# Mutations in a minibinder against carboxymethylenebutenolidase

The target was a bacterial carboxymethylenebutenolidase.

Target sequence: MRRTLLSSGPVLAVSFLALSASRVPPVDIHAEWVKYANRAGDSVTAYLAYPERPDPAPAMIVIHEIFGLSDWIREVTEDLAEAGYVAIAPDLLSRRGGTAAQEDARRAISGLPPDSITVDLDGAFEYLRSLKAVRGDAIGVIGFCWGGGQSFRYATNNPRLRAAVVCYGPAPDLATVGRISAPVLGVYAENDARINANLPDVERAMREAGKTFRHTIYPGTGHGFLRTRNQPSQADRAWQDILAFLKERLGG

Starting binder sequence: MKTRPERLYERLRRQYPDLFPEELLEEFAERFREKGIPNINEDKDPDDLSDEEVDFLYDVLVAEGII

Predicted starting complex, target first:
Amino acid sequence: MRRTLLSSGPVLAVSFLALSASRVPPVDIHAEWVKYANRAGDSVTAYLAYPERPDPAPAMIVIHEIFGLSDWIREVTEDLAEAGYVAIAPDLLSRRGGTAAQEDARRAISGLPPDSITVDLDGAFEYLRSLKAVRGDAIGVIGFCWGGGQSFRYATNNPRLRAAVVCYGPAPDLATVGRISAPVLGVYAENDARINANLPDVERAMREAGKTFRHTIYPGTGHGFLRTRNQPSQADRAWQDILAFLKERLGG
Amino acid sequence: MKTRPERLYERLRRQYPDLFPEELLEEFAERFREKGIPNINEDKDPDDLSDEEVDFLYDVLVAEGII
Repeated sequence: MRRTLLSSGPVLAVSFLALSASRVPPVDIHAEWVKYANRAGDSVTAYLAYPERPDPAPAMIVIHEIFGLSDWIREVTEDLAEAGYVAIAPDLLSRRGGTAAQEDARRAISGLPPDSITVDLDGAFEYLRSLKAVRGDAIGVIGFCWGGGQSFRYATNNPRLRAAVVCYGPAPDLATVGRISAPVLGVYAENDARINANLPDVERAMREAGKTFRHTIYPGTGHGFLRTRNQPSQADRAWQDILAFLKERLGG
Repeated sequence: MKTRPERLYERLRRQYPDLFPEELLEEFAERFREKGIPNINEDKDPDDLSDEEVDFLYDVLVAEGII
């Protein structure tokens, strides 16, 4: 009975493959709520997660979905910390009393002026740069759904970003992509017709502007698949592709 | 006389004609009845929604399972 004999084998040699299959325990992280001031003097509440490590780390701004700063976005923020990043997720509803104060976060988010979002994201960027634990020249942005569109748009508004990840989000005004300095990684769901219909135009506009845009459409997935995990193997693959891109661009 | 869900569908169709075929209008309106109407831009005529407001509505409709 070969299946029962695996317990006796050369554990360390098999452990190398088993470690690859089972993944080692995550690195120790810390998480806390913080507040920062944007340049307009408003206070923004944010969820900050960071690894225990001896050297300054690259950093990530995490932009939430239409649900506001949800449990899942805090999990994503912690997952980035486990991967070695100082990660901050601003509550973009802070000037409206925060996500938890909303009867319907989606209604509140629909009313946010785009420029006020930029002001809050710039505040997060400067907050990260102020931390001794952060490599101030290695800051990226990631966003999901609505927040994916905000990530893409923020890349047009901050030339100091070193990486931008767009998860199933729309492009900004294509006339503005010439402002982008960061390489952009697009993560898209196969069953996401509105978002995907624009991809040829986005790819052309980025190429004509001399900008880096790399993207993957993940088979069998729907909009929001990193959260819903209707296709868990594709969600895991996409997350690993995101981490590989961030390691390449930020040095994590 | 068209109901608000039907007018929202027509507005979506104007911006994304290939994604919102005419024959699905009644199914869309039925899902609104079952789910309740999202209170997004409820005081605004659907014909007057900006392209950005329609894109946000689209995201809400996906999140609600209406489309």

All structures and binding effects described here are computed predictions, which only experiments could confirm.

## The binder's loops

The first variant combined L19I and I40K, and its predicted binding was weaker than that of the starting design, the initial baseline. These loop mutations shifted a hydrophobic branch at position 19 and added a positive charge at position 40. Neither design could be placed reliably on the target, so no contact explained the decrease.

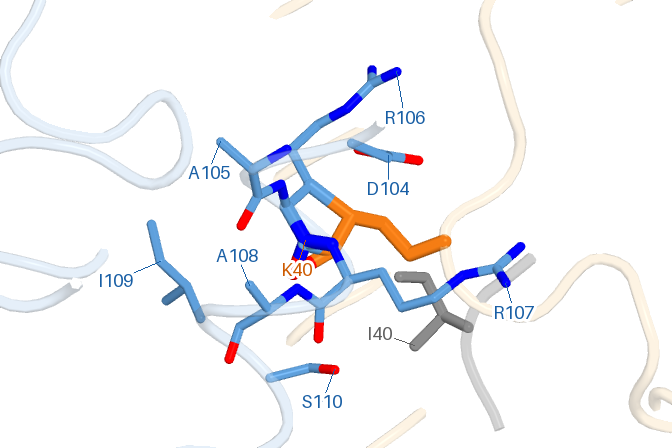
Binder mutation I40K, with the old side chain in gray, the new one in orange and target residues D104 to S110 in blue. Throughout, dashed lines are the polar contacts of just the one model drawn; some don't hold up in repeat predictions, and the text doesn't count them.

Pairing I40Q with Y58E in helix 3 also decreased predicted affinity. An aliphatic side chain became an amide and an aromatic ring became an acid, but the binding mode remained uncertain and their effects could not be separated.

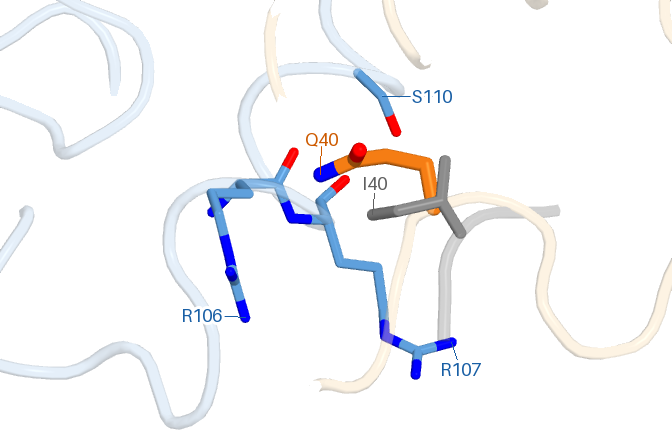
Binder mutation I40Q with target residues R106, R107 and S110.

## The binder's helices

Q15N in helix 1 and V60A in helix 3 together weakened predicted binding. Both shortened a side chain, and with no dependable model of the complex, the cause stayed open.

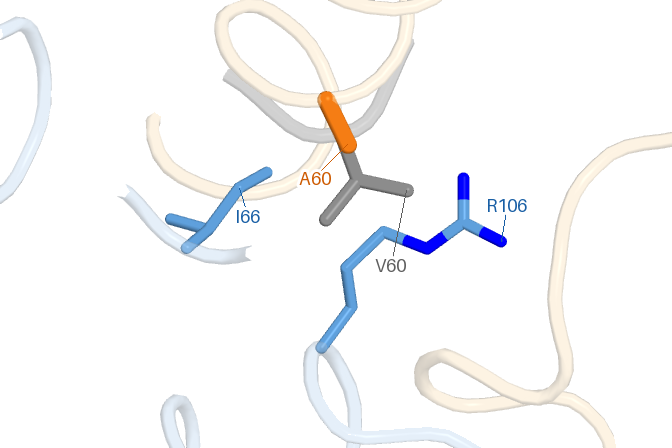
Binder mutation V60A with target residues I66 and R106.

A63M alone left predicted affinity essentially unchanged. The longer, flexible hydrophobic side chain on helix 3 did not establish a clear binding mode, and the mutation was not kept.

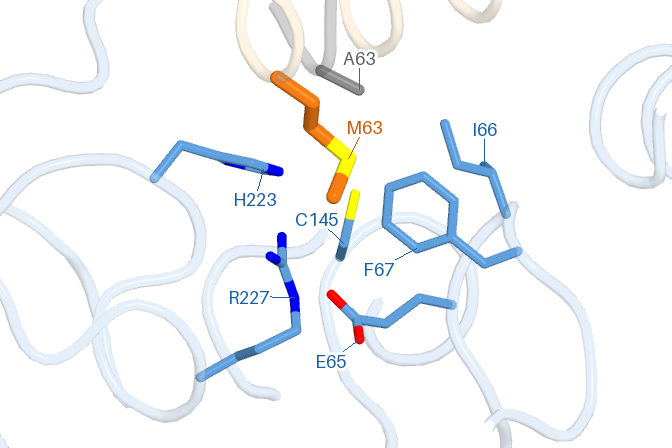
Binder mutation A63M with target residues E65, I66, F67, C145, H223 and R227.

With Y58E and V62Y, predicted binding was weaker. The pair made helix 3 more acidic and effectively moved a tyrosine one turn along it, without yielding interpretable contacts. The starting design remained the baseline.

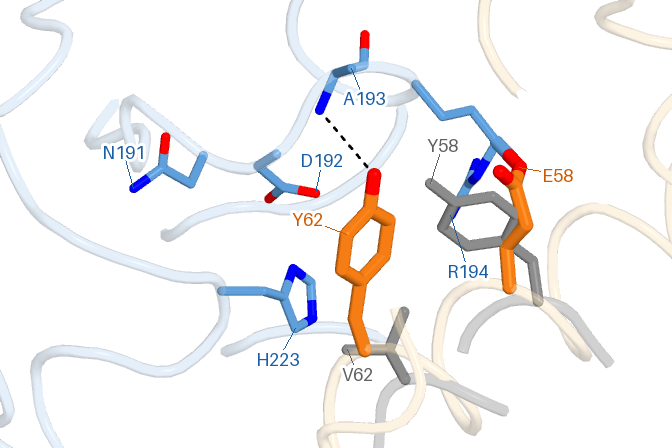
Binder mutations V62Y and Y58E with target residues N191 to R194 and H223.

## The loops and the face of helix 3

L19D with N41F produced a large increase in predicted affinity and became the new baseline. The binder now had a well-defined position on the target, with its loop residue F41 resting against target S110. Binder D19 made no consistent target contact. The phenyl ring offers more packing surface than asparagine and may have anchored the loop, although an indirect contribution from D19 could not be excluded.

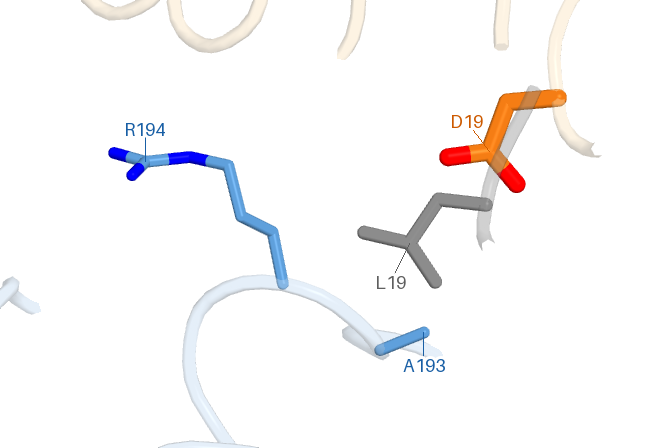
Binder mutation L19D with target residues A193 and R194.

On this baseline, F41A with A63M made predicted binding much weaker. Binder F41 had touched target S110 and binder A63 had touched target F67, whereas the variant had no reliable placement. Since A63M had been neutral earlier, loss of the ring was the likelier cause, though that comparison came from a different background.

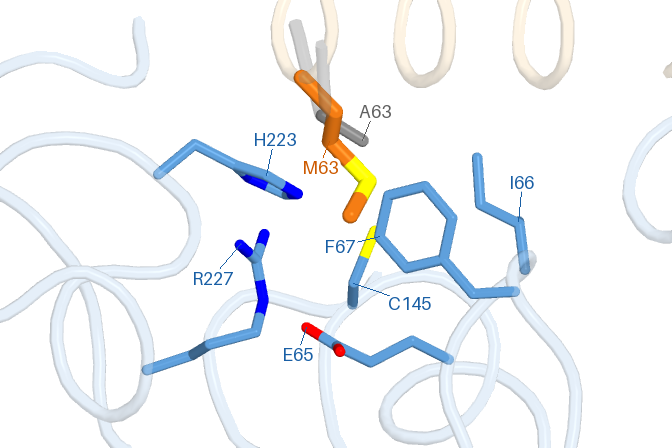
Binder mutation A63M with target residues E65, I66, F67, C145, H223 and R227.

Predicted affinity fell sharply when D55Y and A63Q were introduced together. In the baseline, binder D55 lay against target R194 and formed a salt bridge with it, which neutral tyrosine cannot do. Glutamine at position 63 also put a polar amide where alanine had met the ring of target F67. Either change could explain why the binding mode became uncertain.

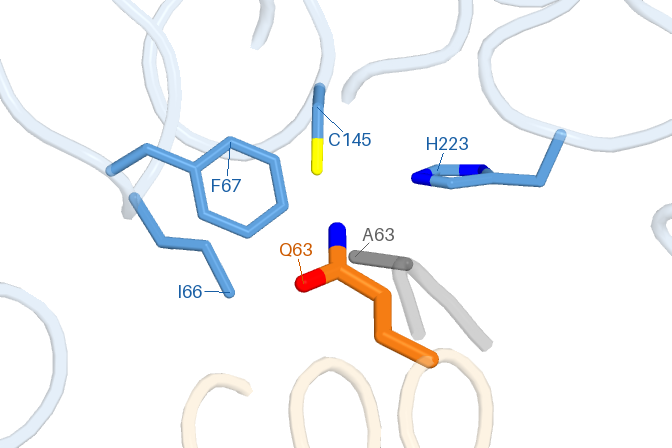
Binder mutation A63Q with target residues I66, F67, C145 and H223.

The variant carrying E42L and E64Q had far weaker predicted binding. Binder loop residue E42 had formed a salt bridge with target R107, while E64 on helix 3 had paired with target R106 and touched target F67. With both acids neutralized, the complex was no longer well defined, suggesting that these adjacent arginines favored negatively charged partners.

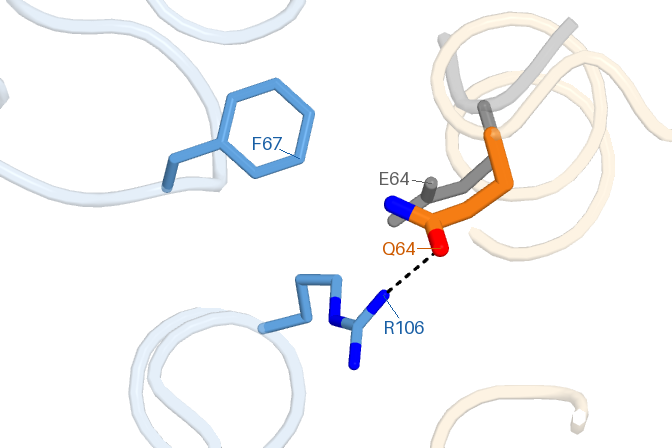
Binder mutation E64Q with target residues F67 and R106.

## Helix 3 and the target surface around H223 and W146

The single mutation V62Q increased predicted affinity and was carried forward. Valine had only packed against target H223. Glutamine preserved that contact and added hydrogen bonds to target D192 and R194, so its longer reach and polar tip probably suited this charged patch. Elsewhere, a backbone hydrogen bond appeared between binder A63 and target R227, while binder D55 lost its packing against target R194 but kept the salt bridge.

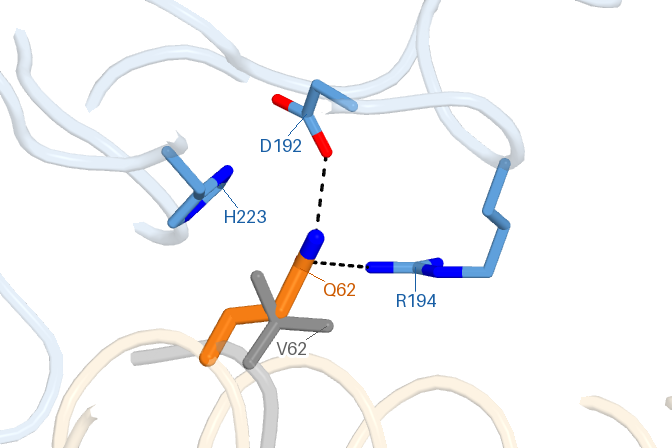
Binder mutation V62Q with target residues D192, R194 and H223.

F56M combined with E64L greatly decreased predicted affinity. The ring of binder F56 had nestled among target I66, I109, S110 and W146, a mostly hydrophobic site that flexible methionine may fill less well. Leucine at position 64 could not retain the salt bridge to target R106. The variant had no dependable placement, and the loss could not be assigned to either mutation alone.

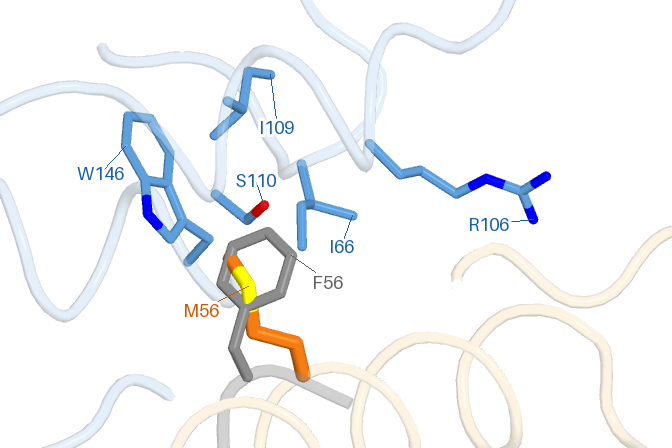
Binder mutation F56M with target residues I66, R106, I109, S110 and W146.

F28K with A63M strengthened predicted binding, and both entered the baseline. Position 28, in helix 2, had no persistent target contact before or after. At position 63, alanine had packed only against target F67, whereas methionine also reached target E65, I66, C145 and H223 and retained the backbone hydrogen bond to R227. Binder D59 gained contact with target C145, although binder E42 lost its packing against target R107 and binder Q62 its hydrogen bond to target R194.

Better filling of the pocket was a plausible explanation, but K28 may have contributed. A63M had brought no gain alone or alongside F41A, suggesting that methionine helped only once the rest of the interface held it in position.

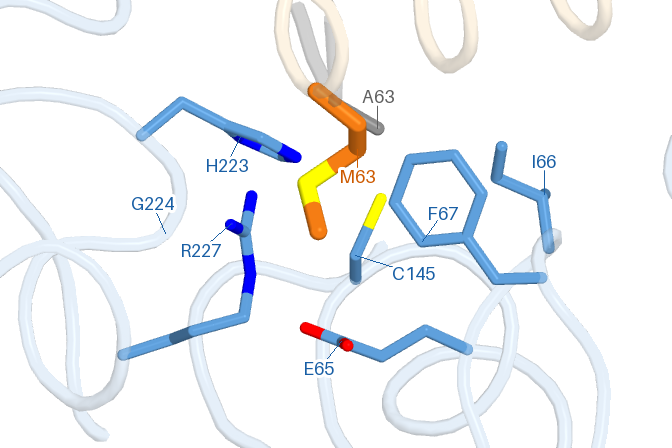
Binder mutation A63M with target residues E65, I66, F67, C145, H223, G224 and R227.

The double reversion Q62V and M63A made predicted binding much weaker. Binder V62 still touched target H223 but could not hydrogen-bond to target D192, and binder A63 kept only its contact with target F67. Binder D59 also lost contact with target C145. Contacts gained by binder N39 and E42 with target R107 evidently did not compensate, supporting the joint importance of Q62 and M63, which stayed in the baseline.

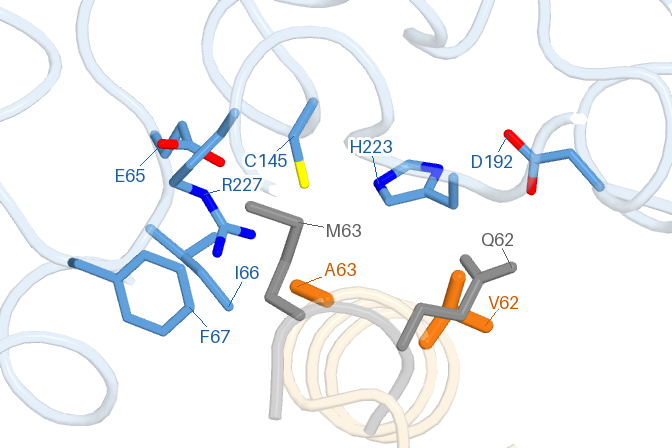
Binder mutations M63A and Q62V with target residues E65, I66, F67, C145, D192, H223 and R227.

## The interface near target R106, R194 and I66

I37E together with D55Q caused a large decrease in predicted affinity. Binder loop residue I37 had only grazed target R106, while binder D55 had held the salt bridge to target R194. The variant could not be positioned reliably. As with D55Y, losing that charge was a plausible cause, but neither mutation was tested alone, and E37 might have disturbed the loop.

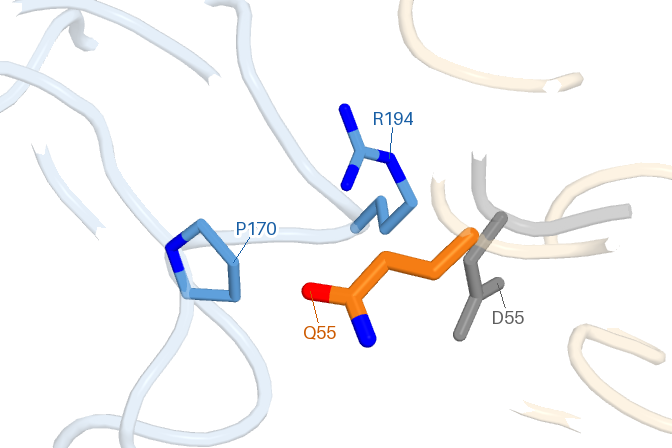
Binder mutation D55Q with target residues P170 and R194.

V60A and L61A, both in helix 3, increased predicted affinity and were retained. Binder V60 had packed against target I66, which alanine only brushed, and position 61 had no stable target contact in either form. A backbone hydrogen bond appeared between binder G36 and target R106. The contacts at the mutated positions did not explain the gain, although small, helix-favoring alanines may have let the binder settle differently. V60A had earlier accompanied weaker predicted binding when paired with Q15N, so it was not a dependable improvement in every setting.

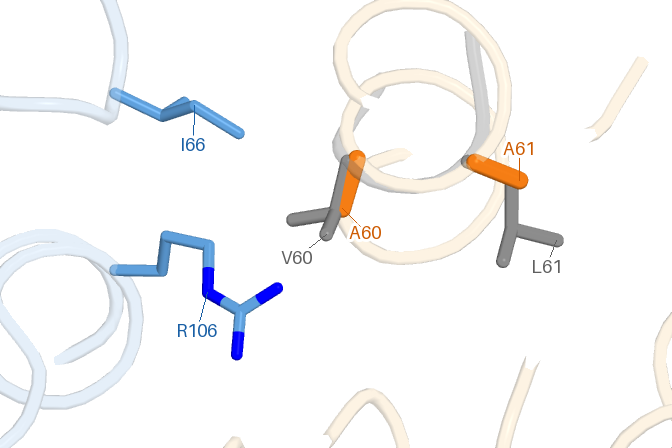
Binder mutations V60A and L61A with target residues I66 and R106.

## The complete interface

This last variant was the best overall, with much stronger predicted binding than the starting design and a confidently modelled interface. It carried L19D, F28K, N41F, V60A, L61A, V62Q and A63M.

Final binder sequence: MKTRPERLYERLRRQYPDDFPEELLEEKAERFREKGIPNIFEDKDPDDLSDEEVDFLYDAAQMEGII

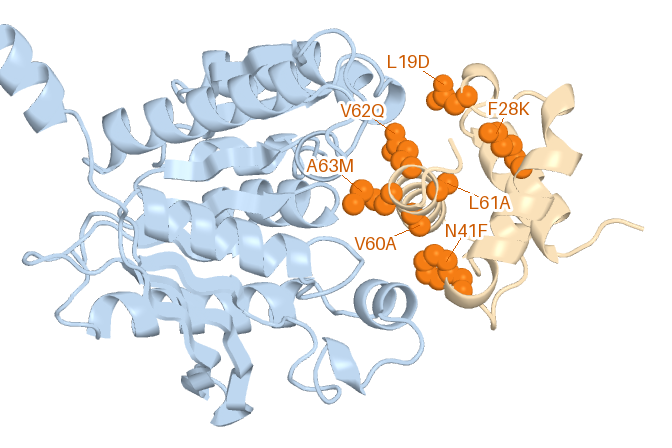
The final complex, with the target in pale blue, the binder in pale orange and side chains that differ from the start as orange spheres.

The predictions favored an interface built on binder helix 3, with hydrophobic anchors among polar residues. The anchors were an aromatic ring at position 56, against target I66, R106, I109, S110 and W146, and a long nonpolar side chain at position 63, in the pocket around target F67, C145 and H223. An amide at position 62 supplied a hydrogen bond to target D192. Binder D59, which was never varied, hydrogen-bonded to target H223 and the backbone of W146, while binder Y16 and Y58 lay against target R194. Alanine sufficed at positions 60 and 61 in this setting.

Around that core, the predictions favored an aromatic residue at binder position 41 against target S110, and acids at positions 42, 55 and 64 facing target R107, R194 and R106, respectively. In the final model, binder E42 and E64 formed salt bridges and D55 made a packing contact, while binder K35, G36 and N39 added backbone hydrogen bonds with target R106 or R107. The changes to avoid were neutralizing those acids, removing the rings at positions 41 and 56, and shortening the side chains at 62 and 63. Each accompanied a large decrease in predicted affinity, though always as part of a double mutation.